# Side-chain replacements in a minibinder against a YwqJ-like deaminase

The target was a YwqJ-like deaminase from Burkholderiales.

Target sequence: MTKNSLTIHQIKAAANEYAISTRDKNTDNRMMSLAISSDAKLKVFAMSGGIAPPDGTVDPTKPYPQYLQLFEPKAPWRSLQVPGPANRPYSVCSEAHIWLELMGRGRNPRHYTLVSFNRLGIIAAPCANCSLWVENAFGAVYKETTSYAGHDRQRP

Starting binder sequence: VSFESDTPEARALRLRRLLFVAEEVGFSPEAIRRIVERFERESFPTDDEFIRFLIAVVKEERASQ

Predicted starting complex, target first:
């Protein structure tokens, strides 16, 4: 297990930066996630939502989402009870999309810190579905609030 | 669109991607050999056409297992 050198400032700055830069595309207030490498040089971004677009149409000329679905049989949520506690598919969360993106790029999720946030850049904890698997799948999961105060300062 | 999208360099990168996906999905050496033989018979003017090919061959090999 690799220790993460990321600071809380770096994580929050990245979340805010991506929330601002994508705000015009996120009119539905979709949750967002970043995976940030331990050296902060690589960032992977995803939003929540089903594999099918929100309006139910699919652009058949764009095969990339279907390519990512090839990795779903290996997903960490595949062994979990269906339906999940949030009563929706595990694969709709931005955290699941991040996992698939990393796999599609040949990257190991255990080398990344996961952070999730809303359209305003406010850090959010993983939902009830994703909380069952993200801690075991990623190297670290950044959360603003815990029952243990020291968790807010996991890094300098 | 020109054939620079199916240049020898592009084909090498596409073969590497194909082998990566086949390994991650867990195909046998025999299945990988079949998939590579199909790849060698195909021509891909765009990355989208290659991605569609990749999806199709993976689904077909899974179905045959």
């Amino acid at each position: 297990m690799t220790k993460n050198s990321l600071t809380i400032h770096q994580i929050k700055a990245a979340a805010n930066e991506y929330a601002i830069s994508t705000r015009d595309k996120n009119t539905d207030n979709r949750m967002m996630s970043l995976a940030i490498s331990s050296d902060a040089k690589l960032k992977v971004f995803a939003m929540s939502g089903g594999i099918a677009p929100p309006d139910g149409t699919v652009d058949p000329t764009k095969p990339y989402p279907q390519y990512l679905q090839l990795f779903e049989p290996k997903a960490p949520w595949r062994s979990l009870q269906v339906p999940g506690p949030a009563n929706r598919p595990y694969s709709v969360c931005s955290e699941a999309h991040i996992w698939l993106e990393l796999m599609g790029r040949g990257r190991n999720p255990r080398h990344y810190t996961l952070v999730s946030f809303n359209r305003l850049g406010i850090i959010a904890a993983p939902c009830a579905n994703c909380s069952l698997w993200v801690e075991n799948a990623f190297g670290a999961v950044y959360k603003e609030t815990t029952s243990y105060a020291g968790h807010d300062r996991q890094r300098p | 669109v020109s054939f620079e999208s199916d240049t020898p360099e592009a084909r090498a990168l596409r073969l590497r991607r194909l082998l990566f996906v086949a390994e991650e999905v867990g195909f046998s050496p025999e299945a990988i050999r079949r998939i590579v033989e199909r790849f060698e018979r195909e021509s891909f003017p765009t990355d989208d056409e290659f991605i569609r090919f990749l999806i199709a061959v993976v689904k077909e090999e899974r179905a045959s297992q």

All structures and outcomes described here came from computation, and none was measured in the laboratory.

## Round 1: V25→Y

The replacement V25→Y, in helix 1 of the binder, gave a much higher predicted affinity than the starting design. Valine had only grazed the target's L70 and K74. Tyrosine formed a hydrogen bond to the L70 backbone and lay against the target's loop residues P73 and K74, suggesting that its longer side chain bridged a gap that valine could not.

The binder also shifted. Its F20 gained contact with target M103 and R107, its V21 moved from target Y67 to L70, and its F20 and E24 both left target F71. This variant became the current lead.

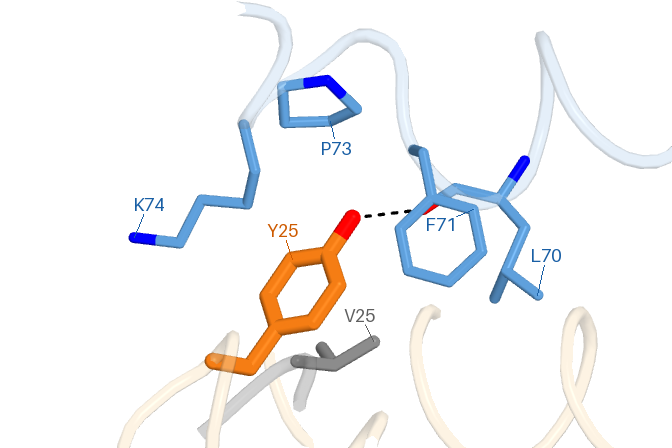
V25→Y, with the old side chain in gray, the new one in orange, and target residues L70, F71, P73 and K74 in blue. The close-ups each come from a single predicted structure, whose polar contacts are dashed; the text follows the consensus of the predictions, so the two can differ.

## Round 2: Y25→N

With Y25→N at the same position, predicted affinity was far lower than for the current lead. The variant could not be placed reliably on the target, so its contacts were unknown. Asparagine can form hydrogen bonds, but it was probably too short and polar to reproduce the tyrosine's reach to target L70 and its packing against P73 and K74. Y25 was kept.

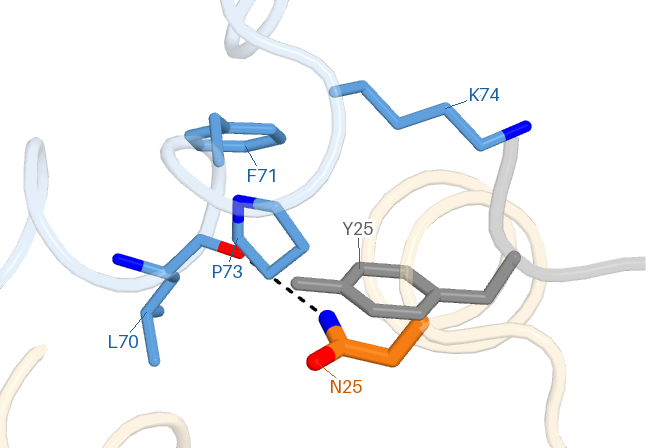
Y25→N beside target residues L70, F71, P73 and K74.

## Round 3: E24→D and I51→L

Pairing E24→D in helix 1 with I51→L in helix 3 lowered predicted affinity sharply. In the current lead, E24 rested against target K74 and M103, and I51 against target Q66 and Y67. Both replacements were conservative: aspartate keeps the charge on a shorter chain, and leucine moves a branch point. Even so, no dependable binding mode emerged. Reach or shape may have mattered at either site, and the pair was dropped.

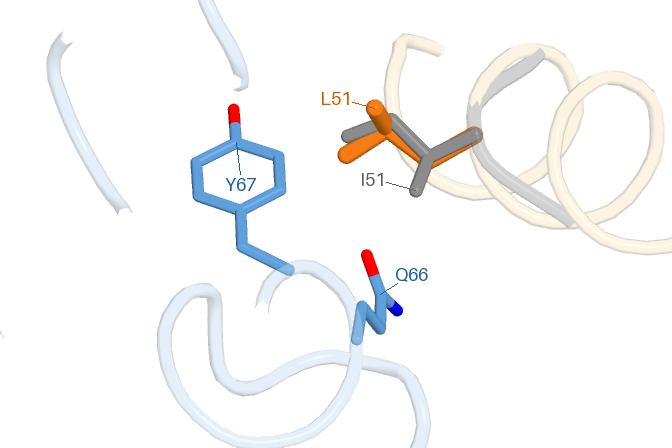
I51→L, overlaid on the earlier design's pose, near target Q66 and Y67.

## Round 4: F20→Y and V21→I

The neighbouring helix 1 replacements F20→Y and V21→I led to a much lower predicted affinity. F20 had lain against target M103, G106 and R107, and V21 against target L70 and F71, whereas the variant's position was uncertain. An added hydroxyl or an extra carbon could have crowded this largely nonpolar contact, though the two effects could not be separated. Neither replacement was retained.

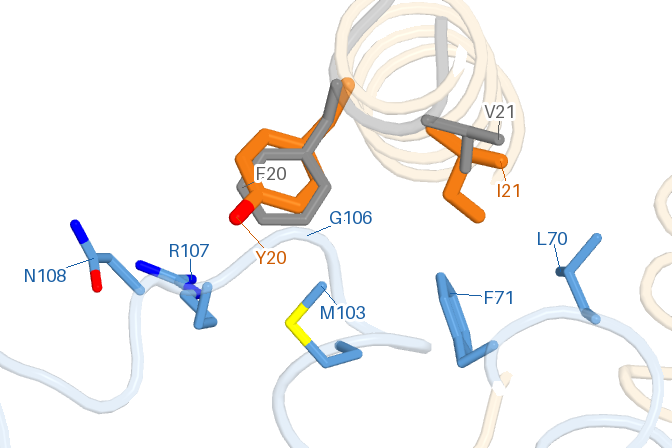
F20→Y and V21→I with target L70, F71, M103, G106, R107 and N108.

## Round 5: R52→M and L54→Y

When helix 3 received R52→M and L54→Y, predicted affinity fell far below that of the current lead. R52 had only brushed target Q66, while L54 made a hydrophobic contact with target L70. The bulkier tyrosine may not have fitted there, or the loss of the arginine's charge may have mattered. Without a trustworthy model of the complex, the cause stayed open. The current lead stood.

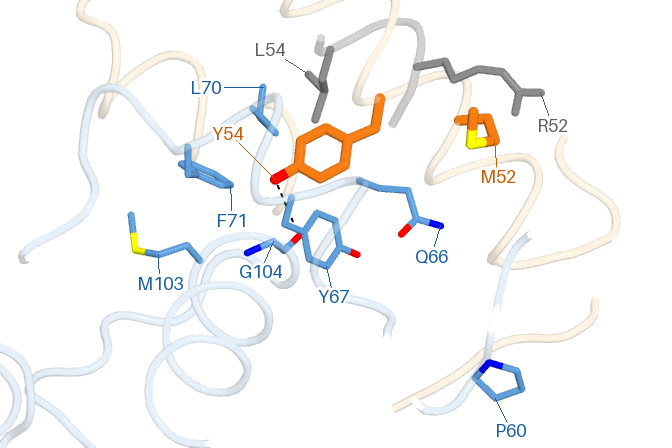
R52→M and L54→Y among target residues including Q66, Y67, L70 and F71.

## Round 6: R17→F

The helix 1 replacement R17→F left predicted affinity essentially unchanged. Arginine had donated a hydrogen bond to the backbone of target G104 and leaned on R105. Phenylalanine instead nestled against target L70, F71, G104 and G106. Elsewhere, binder F20 regained target F71, and binder V58 lost target L70. New nonpolar packing apparently made up for the contacts surrendered, with no net advantage, and R17 stayed.

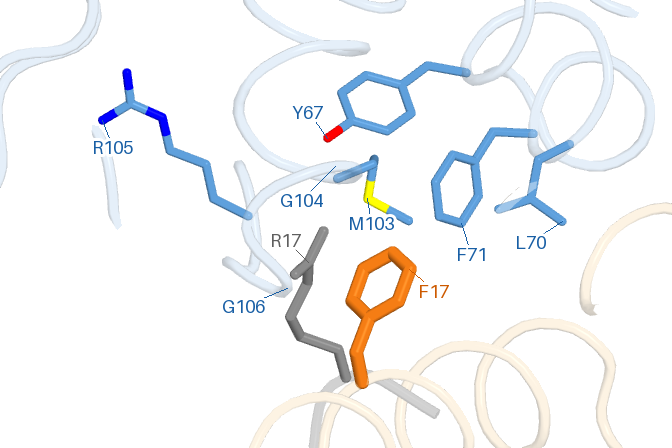
R17→F with target residues including L70, F71, G104, R105 and G106.

## Round 7: E24→M and Y25→M

Two methionines in helix 1, E24→M and Y25→M, made predicted affinity much lower. The pair removed both the carboxylate beside target K74 and M103 and the hydrogen bond to the target's L70 backbone, and no convincing arrangement took their place. Losing a negative charge near a lysine was one plausible cost, but this round could not assign the result to either replacement. The variant was set aside.

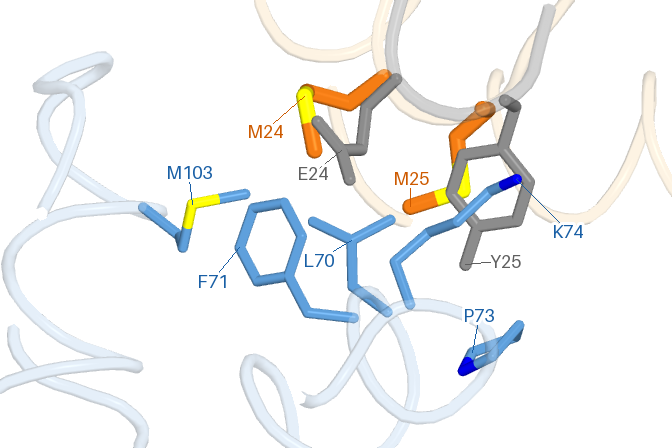
E24→M and Y25→M near target L70, F71, P73, K74 and M103.

## Round 8: D47→I and R52→I

After D47→I and R52→I in helix 3, predicted affinity was far lower. D47 had made only marginal contact with target Y67, as had R52 with target Q66, so the contacts did little to explain why the variant lacked a well-defined placement. Exchanging charged residues for hydrophobic, β-branched ones might have disturbed the binder's own helix. Both original residues were kept.

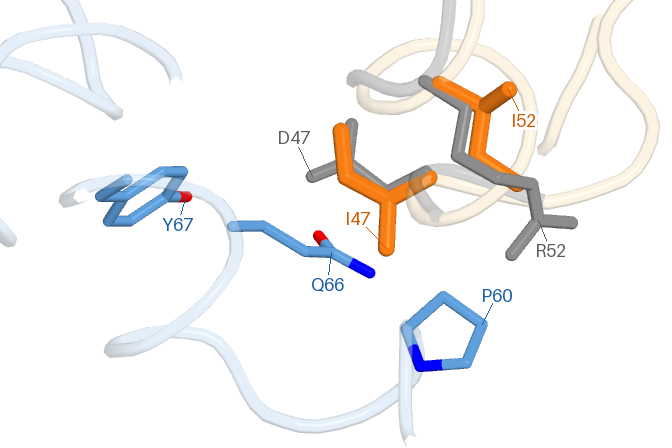
D47→I and R52→I, superimposed on the earlier design's pose, with target P60, Q66 and Y67.

## Round 9: F20→L and E24→F

Combining F20→L with E24→F in helix 1 lowered predicted affinity greatly. The first took an aromatic ring away from target M103, G106 and R107. The second put a large, uncharged ring where glutamate had met target K74 and M103. Either could have spoiled the fit, and the modelled complex was too uncertain to show new contacts. The current lead was unchanged.

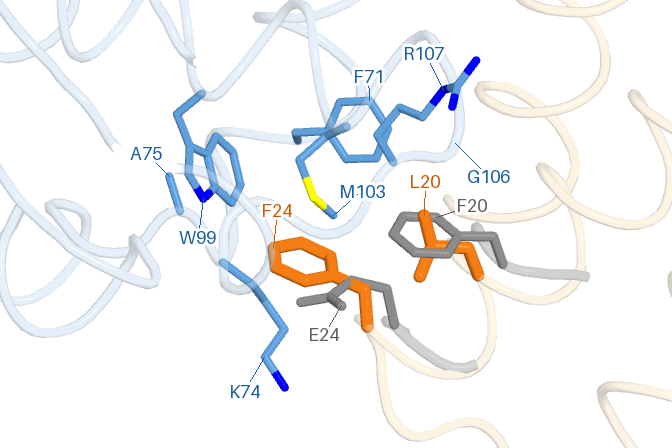
F20→L and E24→F with target residues including F71, K74, M103, G106 and R107.

## Round 10: F20→L

Tested alone, F20→L gave a much lower predicted affinity than the current lead. This one replacement was enough to leave the binder without a reliable position. Leucine is hydrophobic too, so target M103, G106 and R107 seemed to need more than nonpolar character. A flat ring can lie closely over the exposed backbone of a glycine, which a branched side chain does less well. F20 was retained.

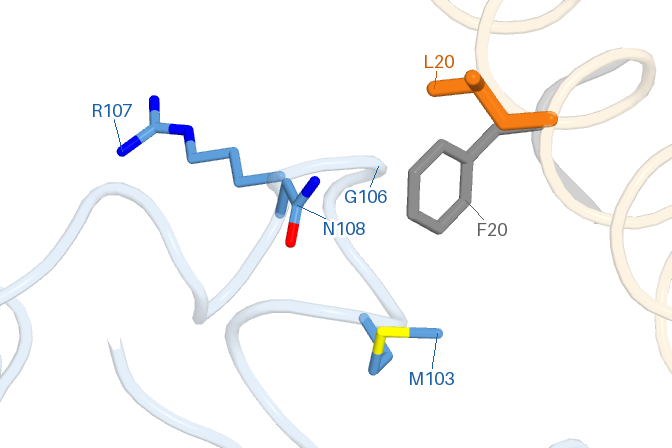
F20→L, laid onto the earlier design's pose, beside target M103, G106, R107 and N108.

## Round 11: I55→P

Introducing I55→P into helix 3 sent predicted affinity far lower. Isoleucine had sat against Q66, Q69 and L70 of the target, and no credible complex was obtained with proline. Proline lacks the backbone amide hydrogen used within a helix, so it probably distorted helix 3 as well as removing nonpolar bulk. It was not carried forward.

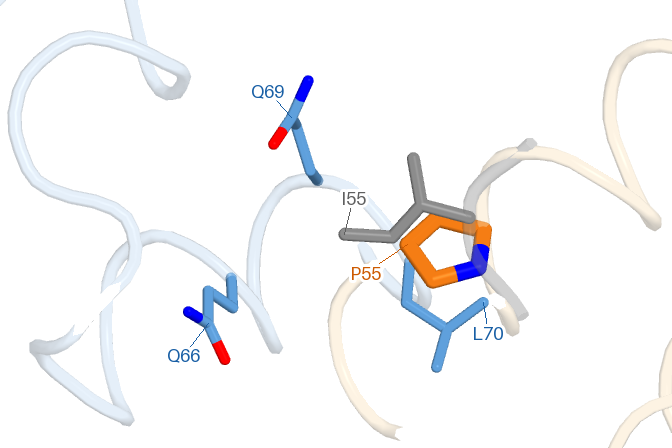
I55→P, overlaid on the earlier design's pose, with target Q66, Q69 and L70.

## Round 12: I51→A

For I51→A, also in helix 3, predicted affinity was much lower. Isoleucine had covered part of target Q66 and Y67, a surface that alanine's methyl group was unlikely to reach, and the variant found no clear seat on the target. Unlike round 3, this round isolated position 51 and showed that it mattered to the current lead, which kept I51.

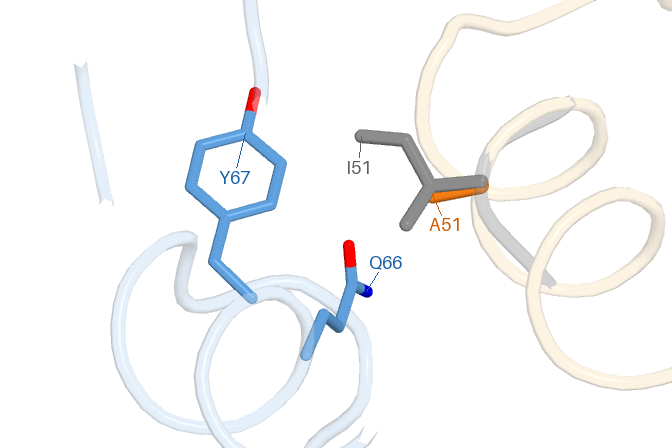
I51→A, placed on the earlier design's pose, next to target Q66 and Y67.

## Round 13: F20→R and D48→E

Together, F20→R in helix 1 and D48→E in helix 3 lowered predicted affinity steeply. The new contacts could not be established. Arginine removed the ring from target M103, G106 and R107 and may have brought a like charge near R107, whereas D48 had scarcely reached target Q66. Given round 10, position 20 was the likelier cause, although D48→E was not tested alone. Both were discarded.

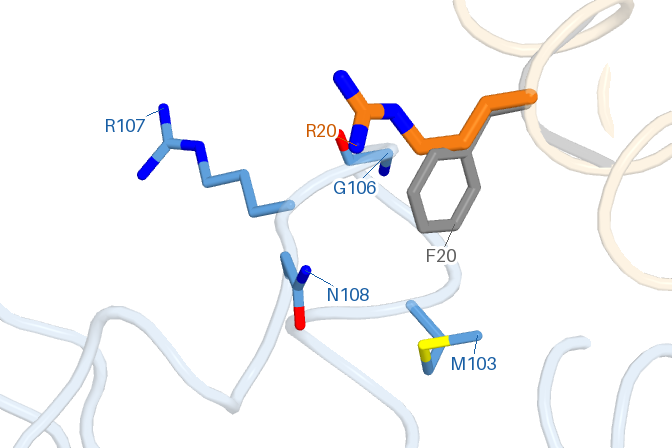
F20→R, superimposed on the earlier design's pose, with target M103, G106, R107 and N108.

## Round 14: I55→Q

The replacement I55→Q in helix 3 resulted in a far lower predicted affinity and an ill-defined complex. Glutamine is comfortable in helices, so the backbone distortion proposed for proline was an unlikely explanation here. Both variants had lost the branched hydrocarbon that met target Q66, Q69 and L70, which pointed to a need for hydrophobic packing. I55 remained.

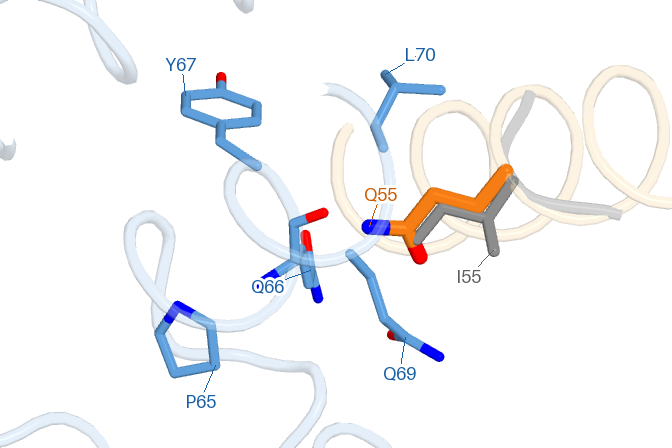
I55→Q, laid onto the earlier design's pose, with target P65, Q66, Y67, Q69 and L70.

## Round 15: V21→S

With V21→S in helix 1, predicted affinity came out much lower. Valine had been tucked against target L70 and F71, while the serine variant could not be positioned with any certainty. A small polar side chain would offer these hydrophobic residues less surface, and its hydroxyl would be costly to bury without a partner. The current lead kept V21.

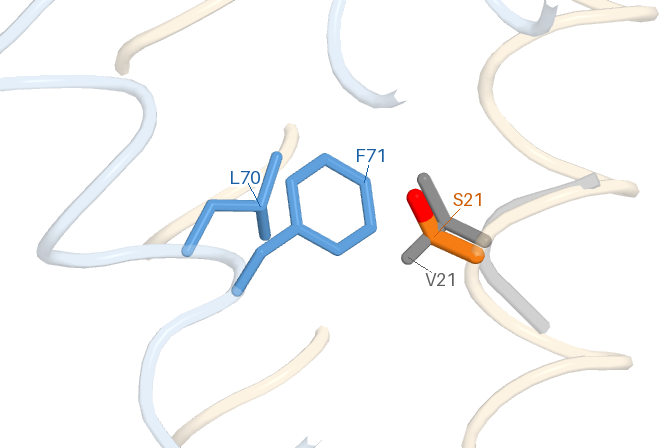
V21→S, overlaid on the earlier design's pose, beside target L70 and F71.

## Round 16: L13→D

With L13→D in helix 1, predicted affinity rose far above that of the current lead. Neither leucine nor aspartate touched the target consistently, so direct contacts at this position did not explain the gain. Nearby, binder R16 acquired a hydrogen bond to the backbone of target R105. The aspartate may have helped orient R16, or made this arginine-rich helix more compatible with the target's R105 and R107. The variant, carrying D13 and Y25, became the current lead.

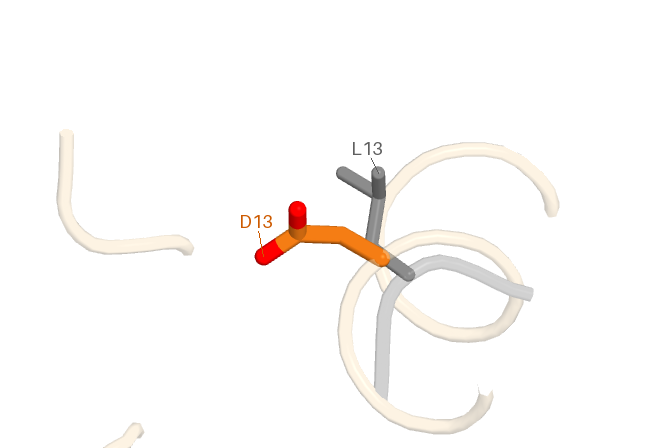
L13→D, with no target residue close enough to be drawn.

## Round 17: Y25→D and R52→A

The combination of Y25→D in helix 1 and R52→A in helix 3 had a lower predicted affinity than the current lead. Aspartate only skimmed target K74, giving up the tyrosine's hydrogen bond to L70 and its packing against P73 and K74. A52 lightly touched target Q66, where R52 had by now made no steady contact. Binder R62 gained a hydrogen bond to the target's L70 backbone, while binder V21 lost contact with L70. Reduced packing at position 25 seemed the likelier cause, though it was not isolated. Neither replacement was adopted.

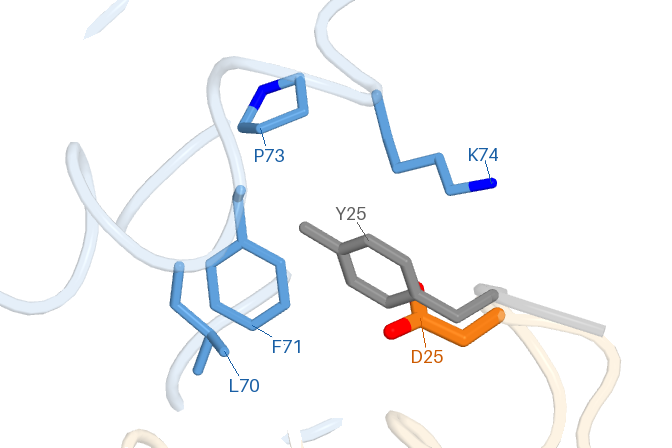
Y25→D with target L70, F71, P73 and K74.

## Round 18: E4→S and Y25→M

Making E4→S in a binder loop along with Y25→M in helix 1 yielded a higher predicted affinity. Position 4 had no steady target contact before or after. Methionine gave up the hydrogen bond to target L70 and the contact with P73, settling against F71 and K74, a setting suited to a long, flexible, nonpolar chain.

The binder shifted as well. Its D13 formed a salt bridge with target R107, and its R17 hydrogen-bonded to the target's R105 backbone and lay against G106. Binder R16 lost its hydrogen bonds to the backbone of target R105 and G106, but also escaped the like charge of R107. Neither replacement could be credited alone, and both were kept. The contrast with round 7 hinted that E24→M had been the liability there, although that variant also lacked D13 and S4.

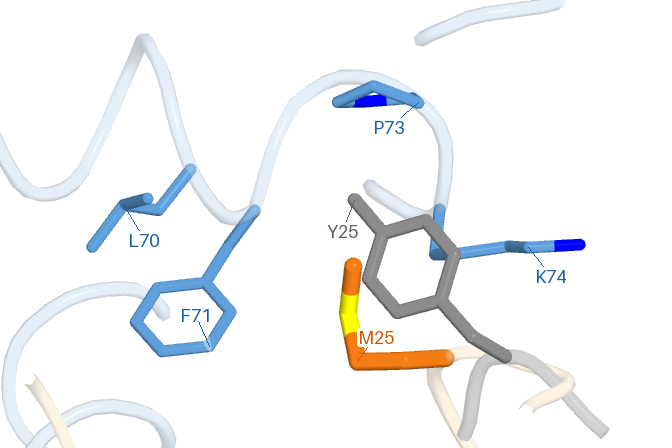
Y25→M with target L70, F71, P73 and K74.

## The final design

The best design came from round 18 and differed from the start by E4→S, L13→D and V25→M. Its predicted affinity was much higher than that of the starting design, and its interface was modelled with confidence.

Final binder sequence: VSFSSDTPEARADRLRRLLFVAEEMGFSPEAIRRIVERFERESFPTDDEFIRFLIAVVKEERASQ

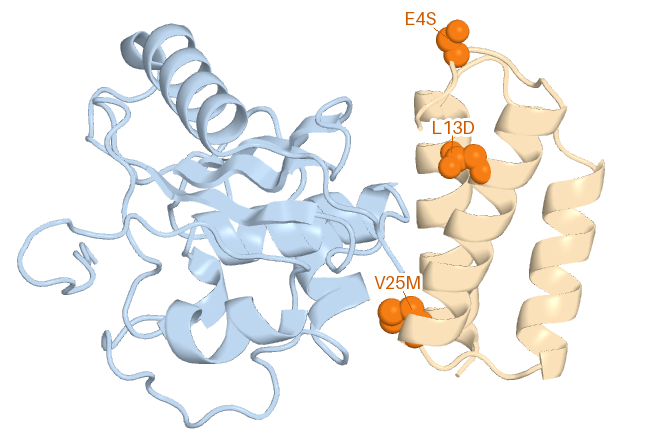
The whole final complex, with the target in pale blue, the binder in pale orange, and the side chains that differ from the start as orange spheres.

## What this target wants from a binder

The predictions favored nonpolar packing over the target's Y67, L70, F71 and M103 and the loop from G106 to P109. On binder helix 1, this meant phenylalanine at position 20 against M103 and that loop, a compact hydrophobic valine at 21, and a long, uncharged side chain at 25, tyrosine or methionine, reaching target K74. Glutamate remained at 24, though its replacements were tested only in pairs. On helix 3, isoleucine was favored at 51 and 55. In the final model, I51 met target R105, and I55 met target Y67, L70, F71 and G104.

Polar contacts bordered this core. An acidic residue was favored at binder position 13, where it ultimately paired with target R107. Binder R17 and R62 hydrogen-bonded to the target backbone, at R105 and at Q69 and L70 respectively, although phenylalanine had served about equally well at 17 in an earlier lead.

The predictions disfavored losing the ring at 20, shrinking 51, placing polar residues at 21 or 55, putting proline at 55, and using short polar side chains at 25.